# Nanobody replacements at a helical face of methylglyoxal synthase

A tryptophan was the only aromatic residue at the site examined here on bacterial methylglyoxal synthase. It lay in a largely nonpolar helical stretch, flanked by strands, loops and a helix bearing a glutamate. All structures and binding outcomes below were computed, and none was measured.

Target sequence: MKILIVTHDEVKPWQVKKLRRLFEPEEIKAVFSSSSSGVSTDIIEDQILQGGAVAFTHPDKDWLGVAVAVLNTAMSGKGMVLAFSGKKIIKITNGVISKH

Starting nanobody (VHH) sequence: QVQLVESGGGSVQAGGSLRLSCAASGYISSILQMGWFRQAPGKEREGVAALVTSNGRPYYADSVKGRFTVSLDNAKNTVYLQMNSLKPEDTALYYCAALALDRGPDGGEELHYYWGQGTQVTVSA

Co-folded model of the target and the binder:
């Protein structure tokens, strides 16, 4: 599975390490979310529809992006949404929330 | 807290139409998206149609595109599902669902799904 990190600042090494440990992804990439326009919802949609994951480092600053990502997992049955909450990762798929 | 009340289910013949309604009440300002899921006997619950409440953008499962339309009446806080050209495989229990930001146990905001009771749609051949 491929992971796309949506972040507002530099992705921290521990975040990458935790994602690698928990999910053993094929690839990790990052995109920046601007405070004025967020992140393109098309980028989020494409990642989910390809069966990848979208990981939000600051879900509280990207609620529209989170909502779009969750909707696309539910409508397609593909992909997953990850959200950092302190040192934990919240996984959201198809209306089910789990912590890791 | 958010409460969801569905209505409009029933039985129709293939090719028919139904309109489902889901009225939201309670802490509705926290709702980010509303939509519809369905579950047929022996199958997993699946998404059908939903929209993002801030901009009204709709999303559809491939199996219903072109036949179903989701819409929102902001004044009534009610989401609708217009189902046209119904097929027997659309037979399921249809749930209204809302994704909302609620106050968590630590006082912070957390994402929560709220679900209606479900309304049965039966499509006969």
């Amino acid at each position: 599975m491929k992971i796309l990190i949506v972040t507002h600042d530099e992705v921290k090494p521990w975040q990458v390490k935790k994602l690698r440990r928990l999910f053993e992804p094929e690839e990790i990439k990052a995109v920046f979310s601007s405070s004025s326009s967020g992140v393109s919802t098309d980028i989020i949609e494409d990642q989910i529809l390809q069966g990848g994951a979208v990981a939000f480092t600051h879900p509280d600053k990207d609620w529209l992006g989170v909502a779009v990502a969750v909707l696309n997992t539910a409508m397609s049955g593909k992909g997953m949404v990850l959200a950092f909450s302190g040192k934990k990762i919240i996984k959201i798929t198809n209306g089910v929330i789990s912590k890791h | 807290q958010v409460q969801l009340v569905e209505s409009g289910g029933g039985s129709v013949q293939a090719g028919g139409s139904l309109r489902l309604s889901c009225a939201a009440s309670g802490y509705i300002s926290s709702i980010l998206q509303m939509g519809w899921f369905r579950q047929a006997p022996g199958k997993e619950r699946e998404g059908v149609a939903a929209l993002v409440t801030s901009n009204g953008r709709p999303y559809y499962a491939d199996s219903v595109k072109g036949r179903f339309t989701v819409s929102l009446d902001n004044a009534k806080n009610t989401v609708y599902l217009q189902m046209n050209s119904l097929k027997p495989e659309d037979t399921a229990l249809y749930y209204c669902a809302a994704l909302a930001l609620d106050r968590g146990p630590d006082g912070g905001e957390e994402l929560h799904y709220y679900w209606g009771q479900g309304t049965q749609v039966t499509v006969s051949a």

Residues were numbered sequentially along each chain, without an antibody numbering scheme. Every replacement was in the nanobody, and each variant was made from and compared with the working design, the best one up to that point.

## The helical face and its polar edge

Replacing L with V at position 99, in CDR3, made the modelled interaction far weaker. The leucine had rested against target V70, and the variant could not be placed reliably. Valine is also nonpolar but is a carbon shorter, so it may have lacked the necessary reach.

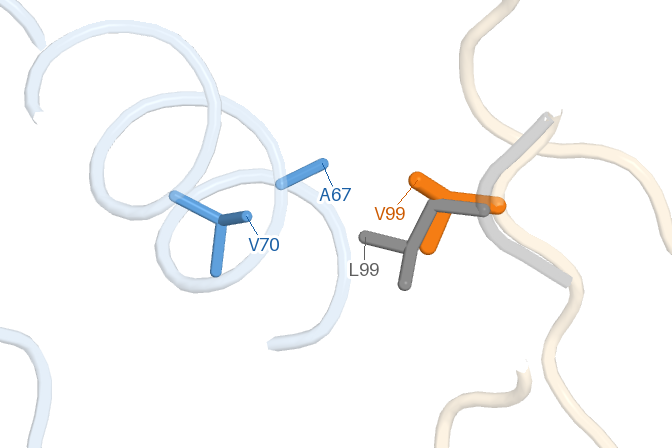
L to V at position 99, overlaid on the earlier pose near target A67 and V70, with the old side chain gray, the new one orange and target residues blue. The close-ups each come from a single predicted structure, whose polar contacts are dashed; the discussion ignores those that don't recur across predictions.

With Y to L at position 59, in CDR2, predicted affinity was much lower. The tyrosine had hydrogen-bonded to target E45 while lying against E45, V68, L71 and N72. No dependable pose emerged for leucine, which lacks the hydroxyl and flat ring that probably suited this boundary between polar and nonpolar surface.

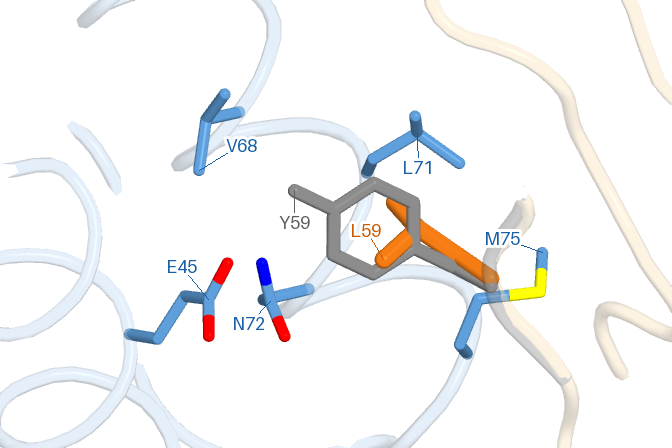
Y to L at position 59, overlaid on the earlier pose near target E45, V68, L71, N72 and M75.

R to G at position 57, also in CDR2, was predicted to weaken binding greatly. The arginine had formed a salt bridge with target E45 and a hydrogen bond to T41. Glycine has no side chain to supply either and makes a loop more flexible, which could explain why its complex was uncertain.

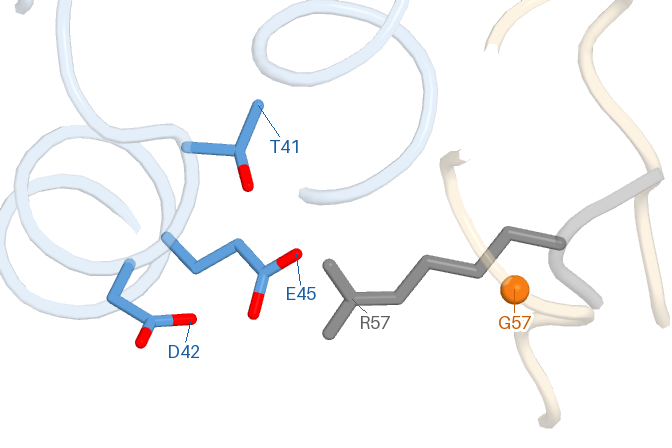
R to G at position 57, overlaid on the earlier pose near target T41, D42 and E45.

Combining N to D at position 55 with R to G at position 57 also gave a far weaker modelled interaction. Nanobody N55 had only grazed target L64, and this variant had no reliable pose either. The aspartate did not rescue the loss of the arginine, but its own effect could not be separated.

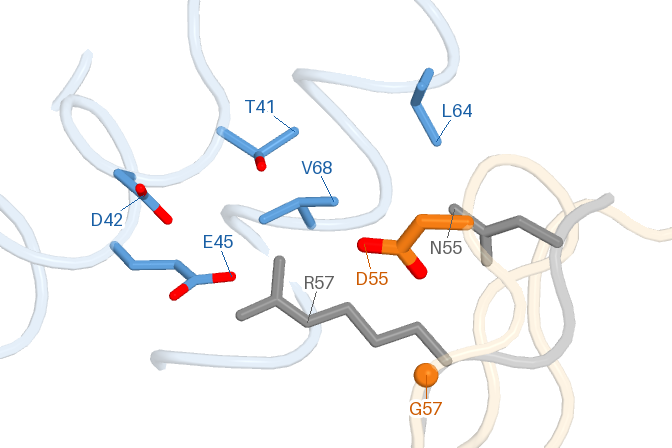
N to D at position 55 and R to G at position 57, overlaid on the earlier pose near target T41, D42, E45, L64 and V68.

## Where the helix meets the strands

Predicted affinity fell sharply with V to A at position 52 and L to R at position 111. The CDR2 valine had lightly touched target L64, V68 and L71, while the CDR3 leucine had sat against V66 and I92. The variant's placement was unresolved. A smaller side chain over the helix, a charge on a nonpolar patch, or both could have been responsible.

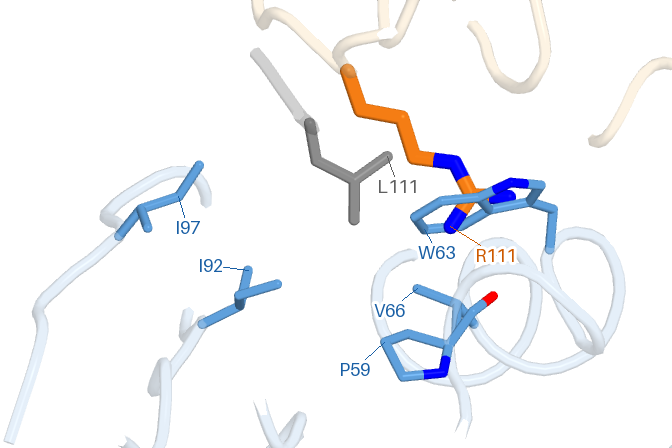
L to R at position 111, overlaid on the earlier pose near target P59, W63, V66, I92 and I97.

Y to W at position 113, in CDR3, left the modelled interaction much weaker. The tyrosine had lain on target V70 and G95, where glycine's lack of a side chain lets a ring approach the backbone. Tryptophan yielded no trustworthy pose, perhaps because its larger ring system did not fit.

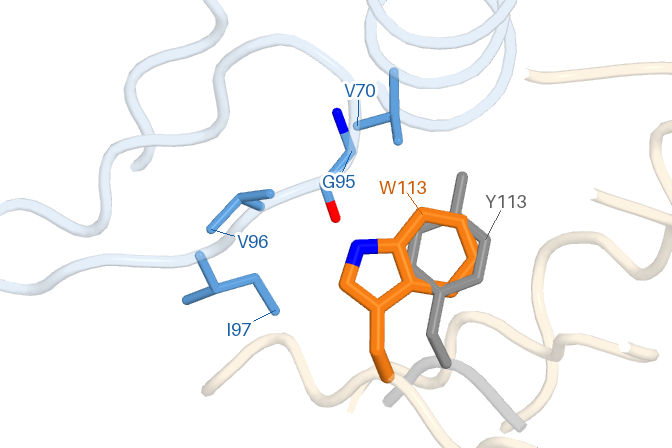
Y to W at position 113, with target V70, G95, V96 and I97.

Together, L to N at position 101 and L to D at position 111 were predicted to weaken binding severely. Nanobody L101 had made no consistent target contact, whereas L111 had covered target V66 and I92. Burying a carboxylate there would be costly, but without a reliable pose or separate variants, an effect of the asparagine on CDR3 could not be excluded.

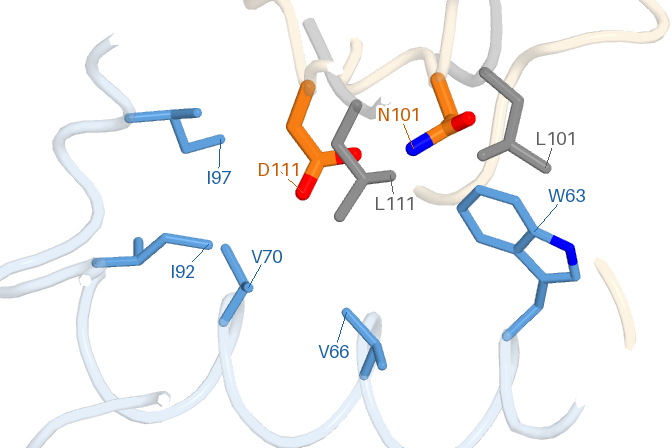
L to N at position 101 and L to D at position 111, with target W63, V66, V70, I92 and I97.

## Around the tryptophan and the adjoining strands

For L to Y at position 32, in CDR1, predicted affinity was lower. Both side chains packed against target W63, so the contacts did not explain the decline. Pairing the tryptophan with another aromatic ring brought no modelled advantage.

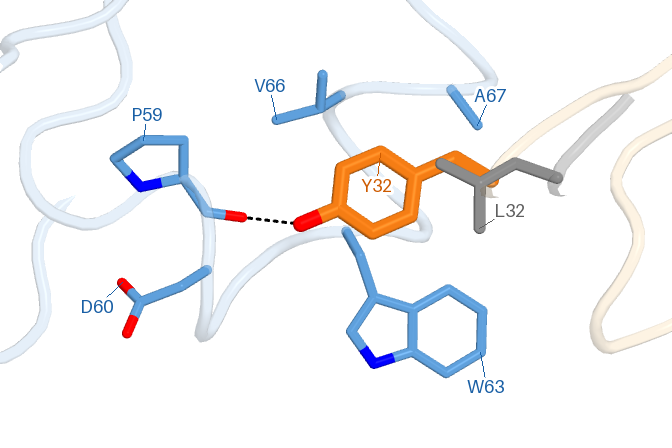
L to Y at position 32, with target P59, D60, W63, V66 and A67.

The modelled interaction became stronger with E to D at position 110, in CDR3. The glutamate had found no lasting partner, but the aspartate formed a salt bridge with target K99. Because the charge was unchanged, the shorter side chain presumably positioned it better. This variant became the working design.

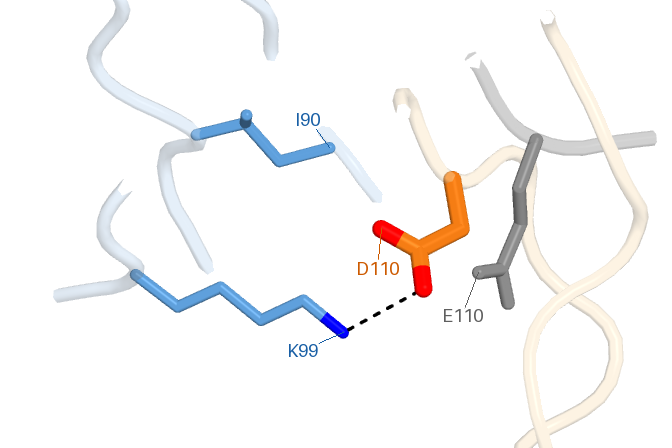
E to D at position 110, with target I90 and K99.

L to Y at position 111 was predicted to strengthen binding. Tyrosine kept the leucine's contacts with target V66 and I92, extended onto P59 and hydrogen-bonded to that proline's backbone, although nanobody E109 stopped packing against target D60. The ring appeared to cover the nonpolar patch while delivering a hydroxyl to its rim. The replacement was carried forward alongside D110.

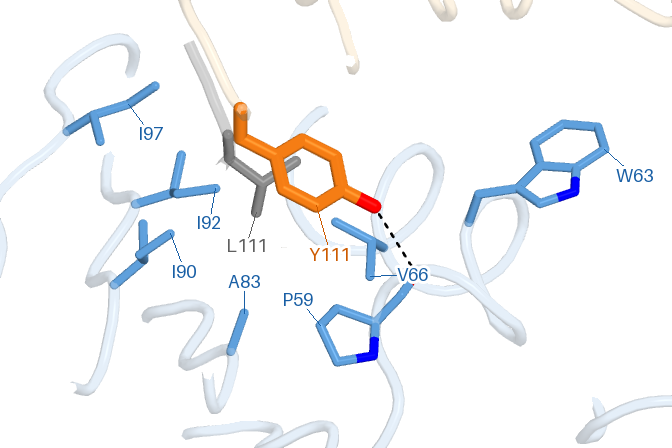
L to Y at position 111, with target P59, W63, V66, A83, I90, I92 and I97.

With Y to K at position 111, predicted affinity was far lower. No reliable pose replaced the tyrosine's arrangement against target P59, V66 and I92. This single replacement supported the inference that the patch tolerates charge poorly, consistent with the earlier paired variants containing arginine or aspartate here.

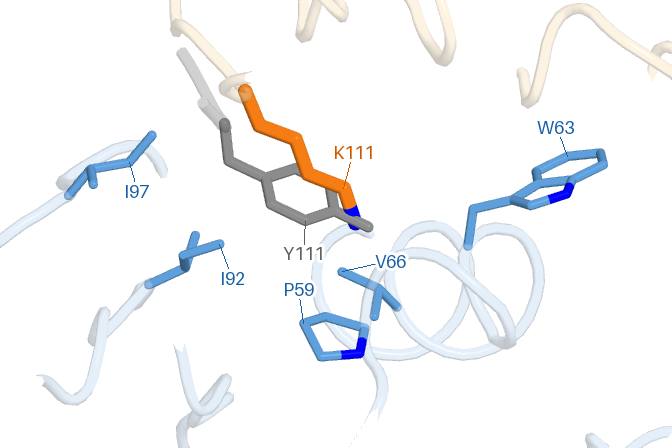
Y to K at position 111, overlaid on the earlier pose near target P59, W63, V66, I92 and I97.

## Along the length of the helix

Y to V at position 59 weakened the modelled interaction. Valine kept contact with target L71 and added M75, but could not make the tyrosine's hydrogen bond to E45. Elsewhere, nanobody V52, E109 and Y111 gained packing on target A67, D60 and I90, respectively, while Y111 lost its bond to the P59 backbone. As with leucine at position 59, nonpolar bulk seemed an inadequate substitute for tyrosine.

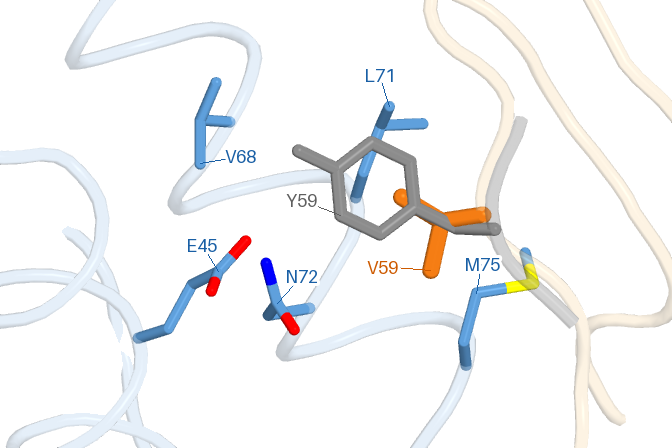
Y to V at position 59, with target E45, V68, L71, N72 and M75.

A large drop in predicted affinity followed Y to R at position 113. The tyrosine had packed on target V70, G95 and I97, which arginine only brushed. Nanobody Q33 gained a hydrogen bond to the target A67 backbone, and V52 settled on L64 and A67. However, the bonds from nanobody G47 and Y111 to the backbones of target A74 and P59, respectively, were lost. Considered with the tryptophan variant, this suggested that the surface needed a ring of about tyrosine's size.

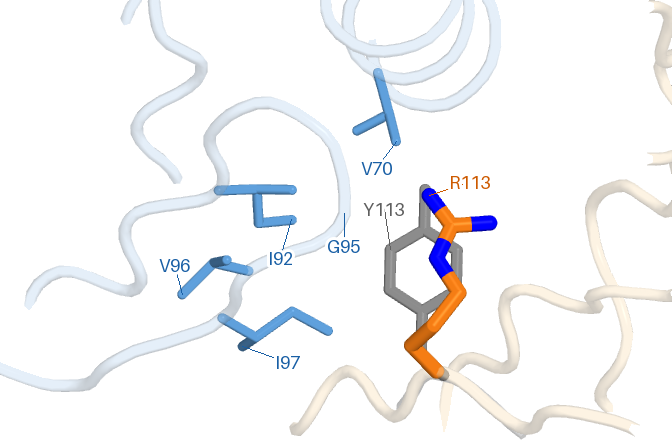
Y to R at position 113, with target V70, I92, G95, V96 and I97.

L to V at position 99, paired with Y back to L at position 111, was predicted to weaken binding greatly. Valine scarcely reached target V70, where leucine had packed. The restored L111 contacted target V66, I90 and I92 but gave up the packing and hydrogen bond at P59. New packing of nanobody Q33, V52 and E109 on target V70, A67 and D60, respectively, did not compensate. Each replacement had been the less favored option in an earlier comparison, so both probably contributed.

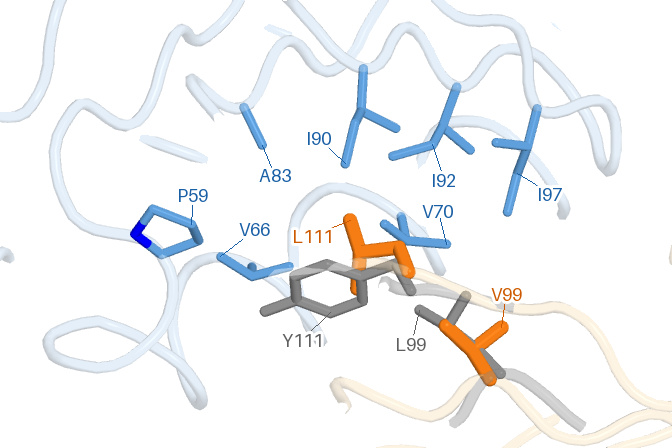
L to V at position 99 and Y to L at position 111, with target P59, V66, V70, A83, I90, I92 and I97.

Predicted affinity was higher with V to L at position 52 and H to F at position 112. Where valine had skimmed the helix, leucine packed against target A67, V68 and L71. The CDR3 phenylalanine, like the histidine before it, only grazed target I97. Nanobody Y59 also gained contact with target M75, and Y113 with I92. Fuller coverage by leucine was a plausible explanation, but neither replacement was tested alone. Both entered the working design.

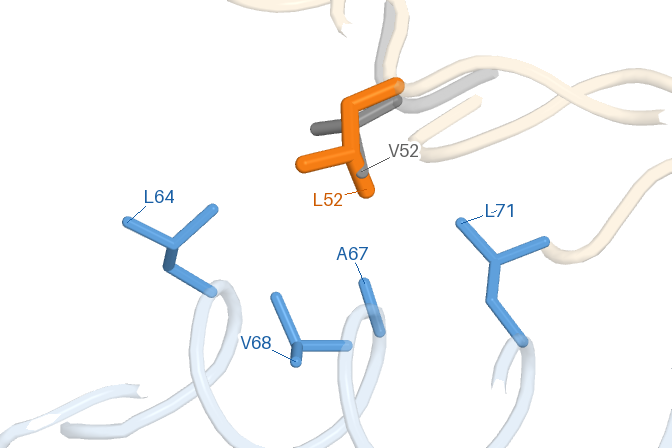
V to L at position 52, with target L64, A67, V68 and L71.

## The periphery of CDR3

F to W at position 112 gave a weaker modelled interaction. Each ring made only marginal contact with target I97, but in the variant, nanobody Y113 no longer packed on target I92. The added bulk may have disturbed its neighbor without providing useful contact of its own.

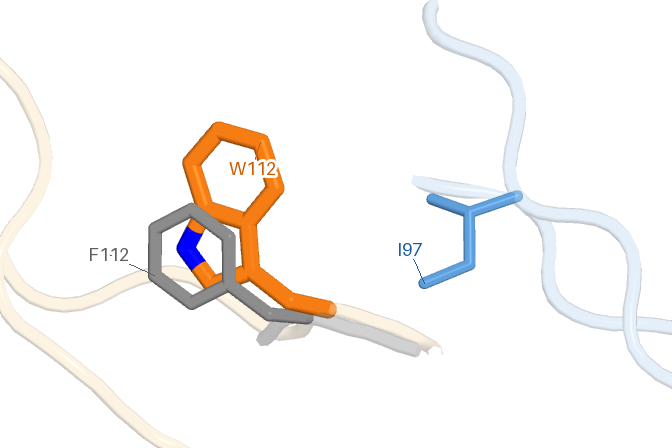
F to W at position 112, with target I97.

R to S at position 103 left predicted affinity essentially unchanged. Neither side chain engaged the target consistently, which probably explained why size and charge mattered little here. The replacement was not retained.

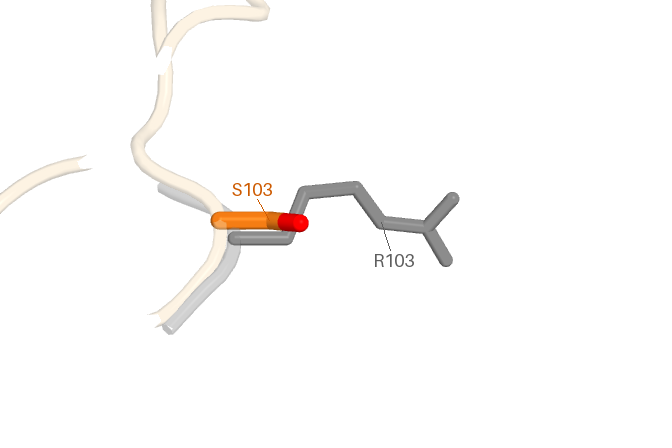
R to S at position 103, with no target residue near enough to be drawn.

## What the predictions favored

The best design carried V to L at position 52, E to D at 110, L to Y at 111 and H to F at 112. Its predicted affinity was far higher than that of the starting nanobody, and its interface was modelled with confidence.

Final nanobody sequence: QVQLVESGGGSVQAGGSLRLSCAASGYISSILQMGWFRQAPGKEREGVAALLTSNGRPYYADSVKGRFTVSLDNAKNTVYLQMNSLKPEDTALYYCAALALDRGPDGGEDYFYYWGQGTQVTVSA

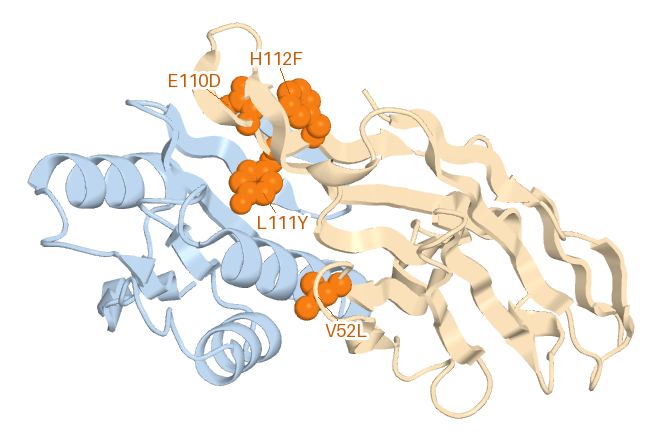
The whole final complex, with the target pale blue, the nanobody pale orange and side chains differing from the start as orange spheres.

The predictions favored close nonpolar coverage of the target helix, with leucine at nanobody position 32 against W63, at 99 against V70 and, on the evidence of a paired replacement, at 52 against A67, V68 and L71. Framework residues F37, R45, G47 and W115 extended the interface to target A74, N94 and G95, but were never varied.

At the polar edge, target E45 was best served by arginine at 57 and tyrosine at 59. Tyrosine was also preferred at 111, covering target V66 and I92 while bonding to the P59 backbone, and at 113, lying across V70, I92, G95 and I97. Aspartate was favored over glutamate at 110, although its salt bridge to target K99 was not evident in the final model.

The predictions argued against charged side chains at 111 or 113, shortening the leucine at 99, removing the hydrogen-bonding side chains at 57 or 59, and introducing tyrosine at 32 or tryptophan at 112 or 113.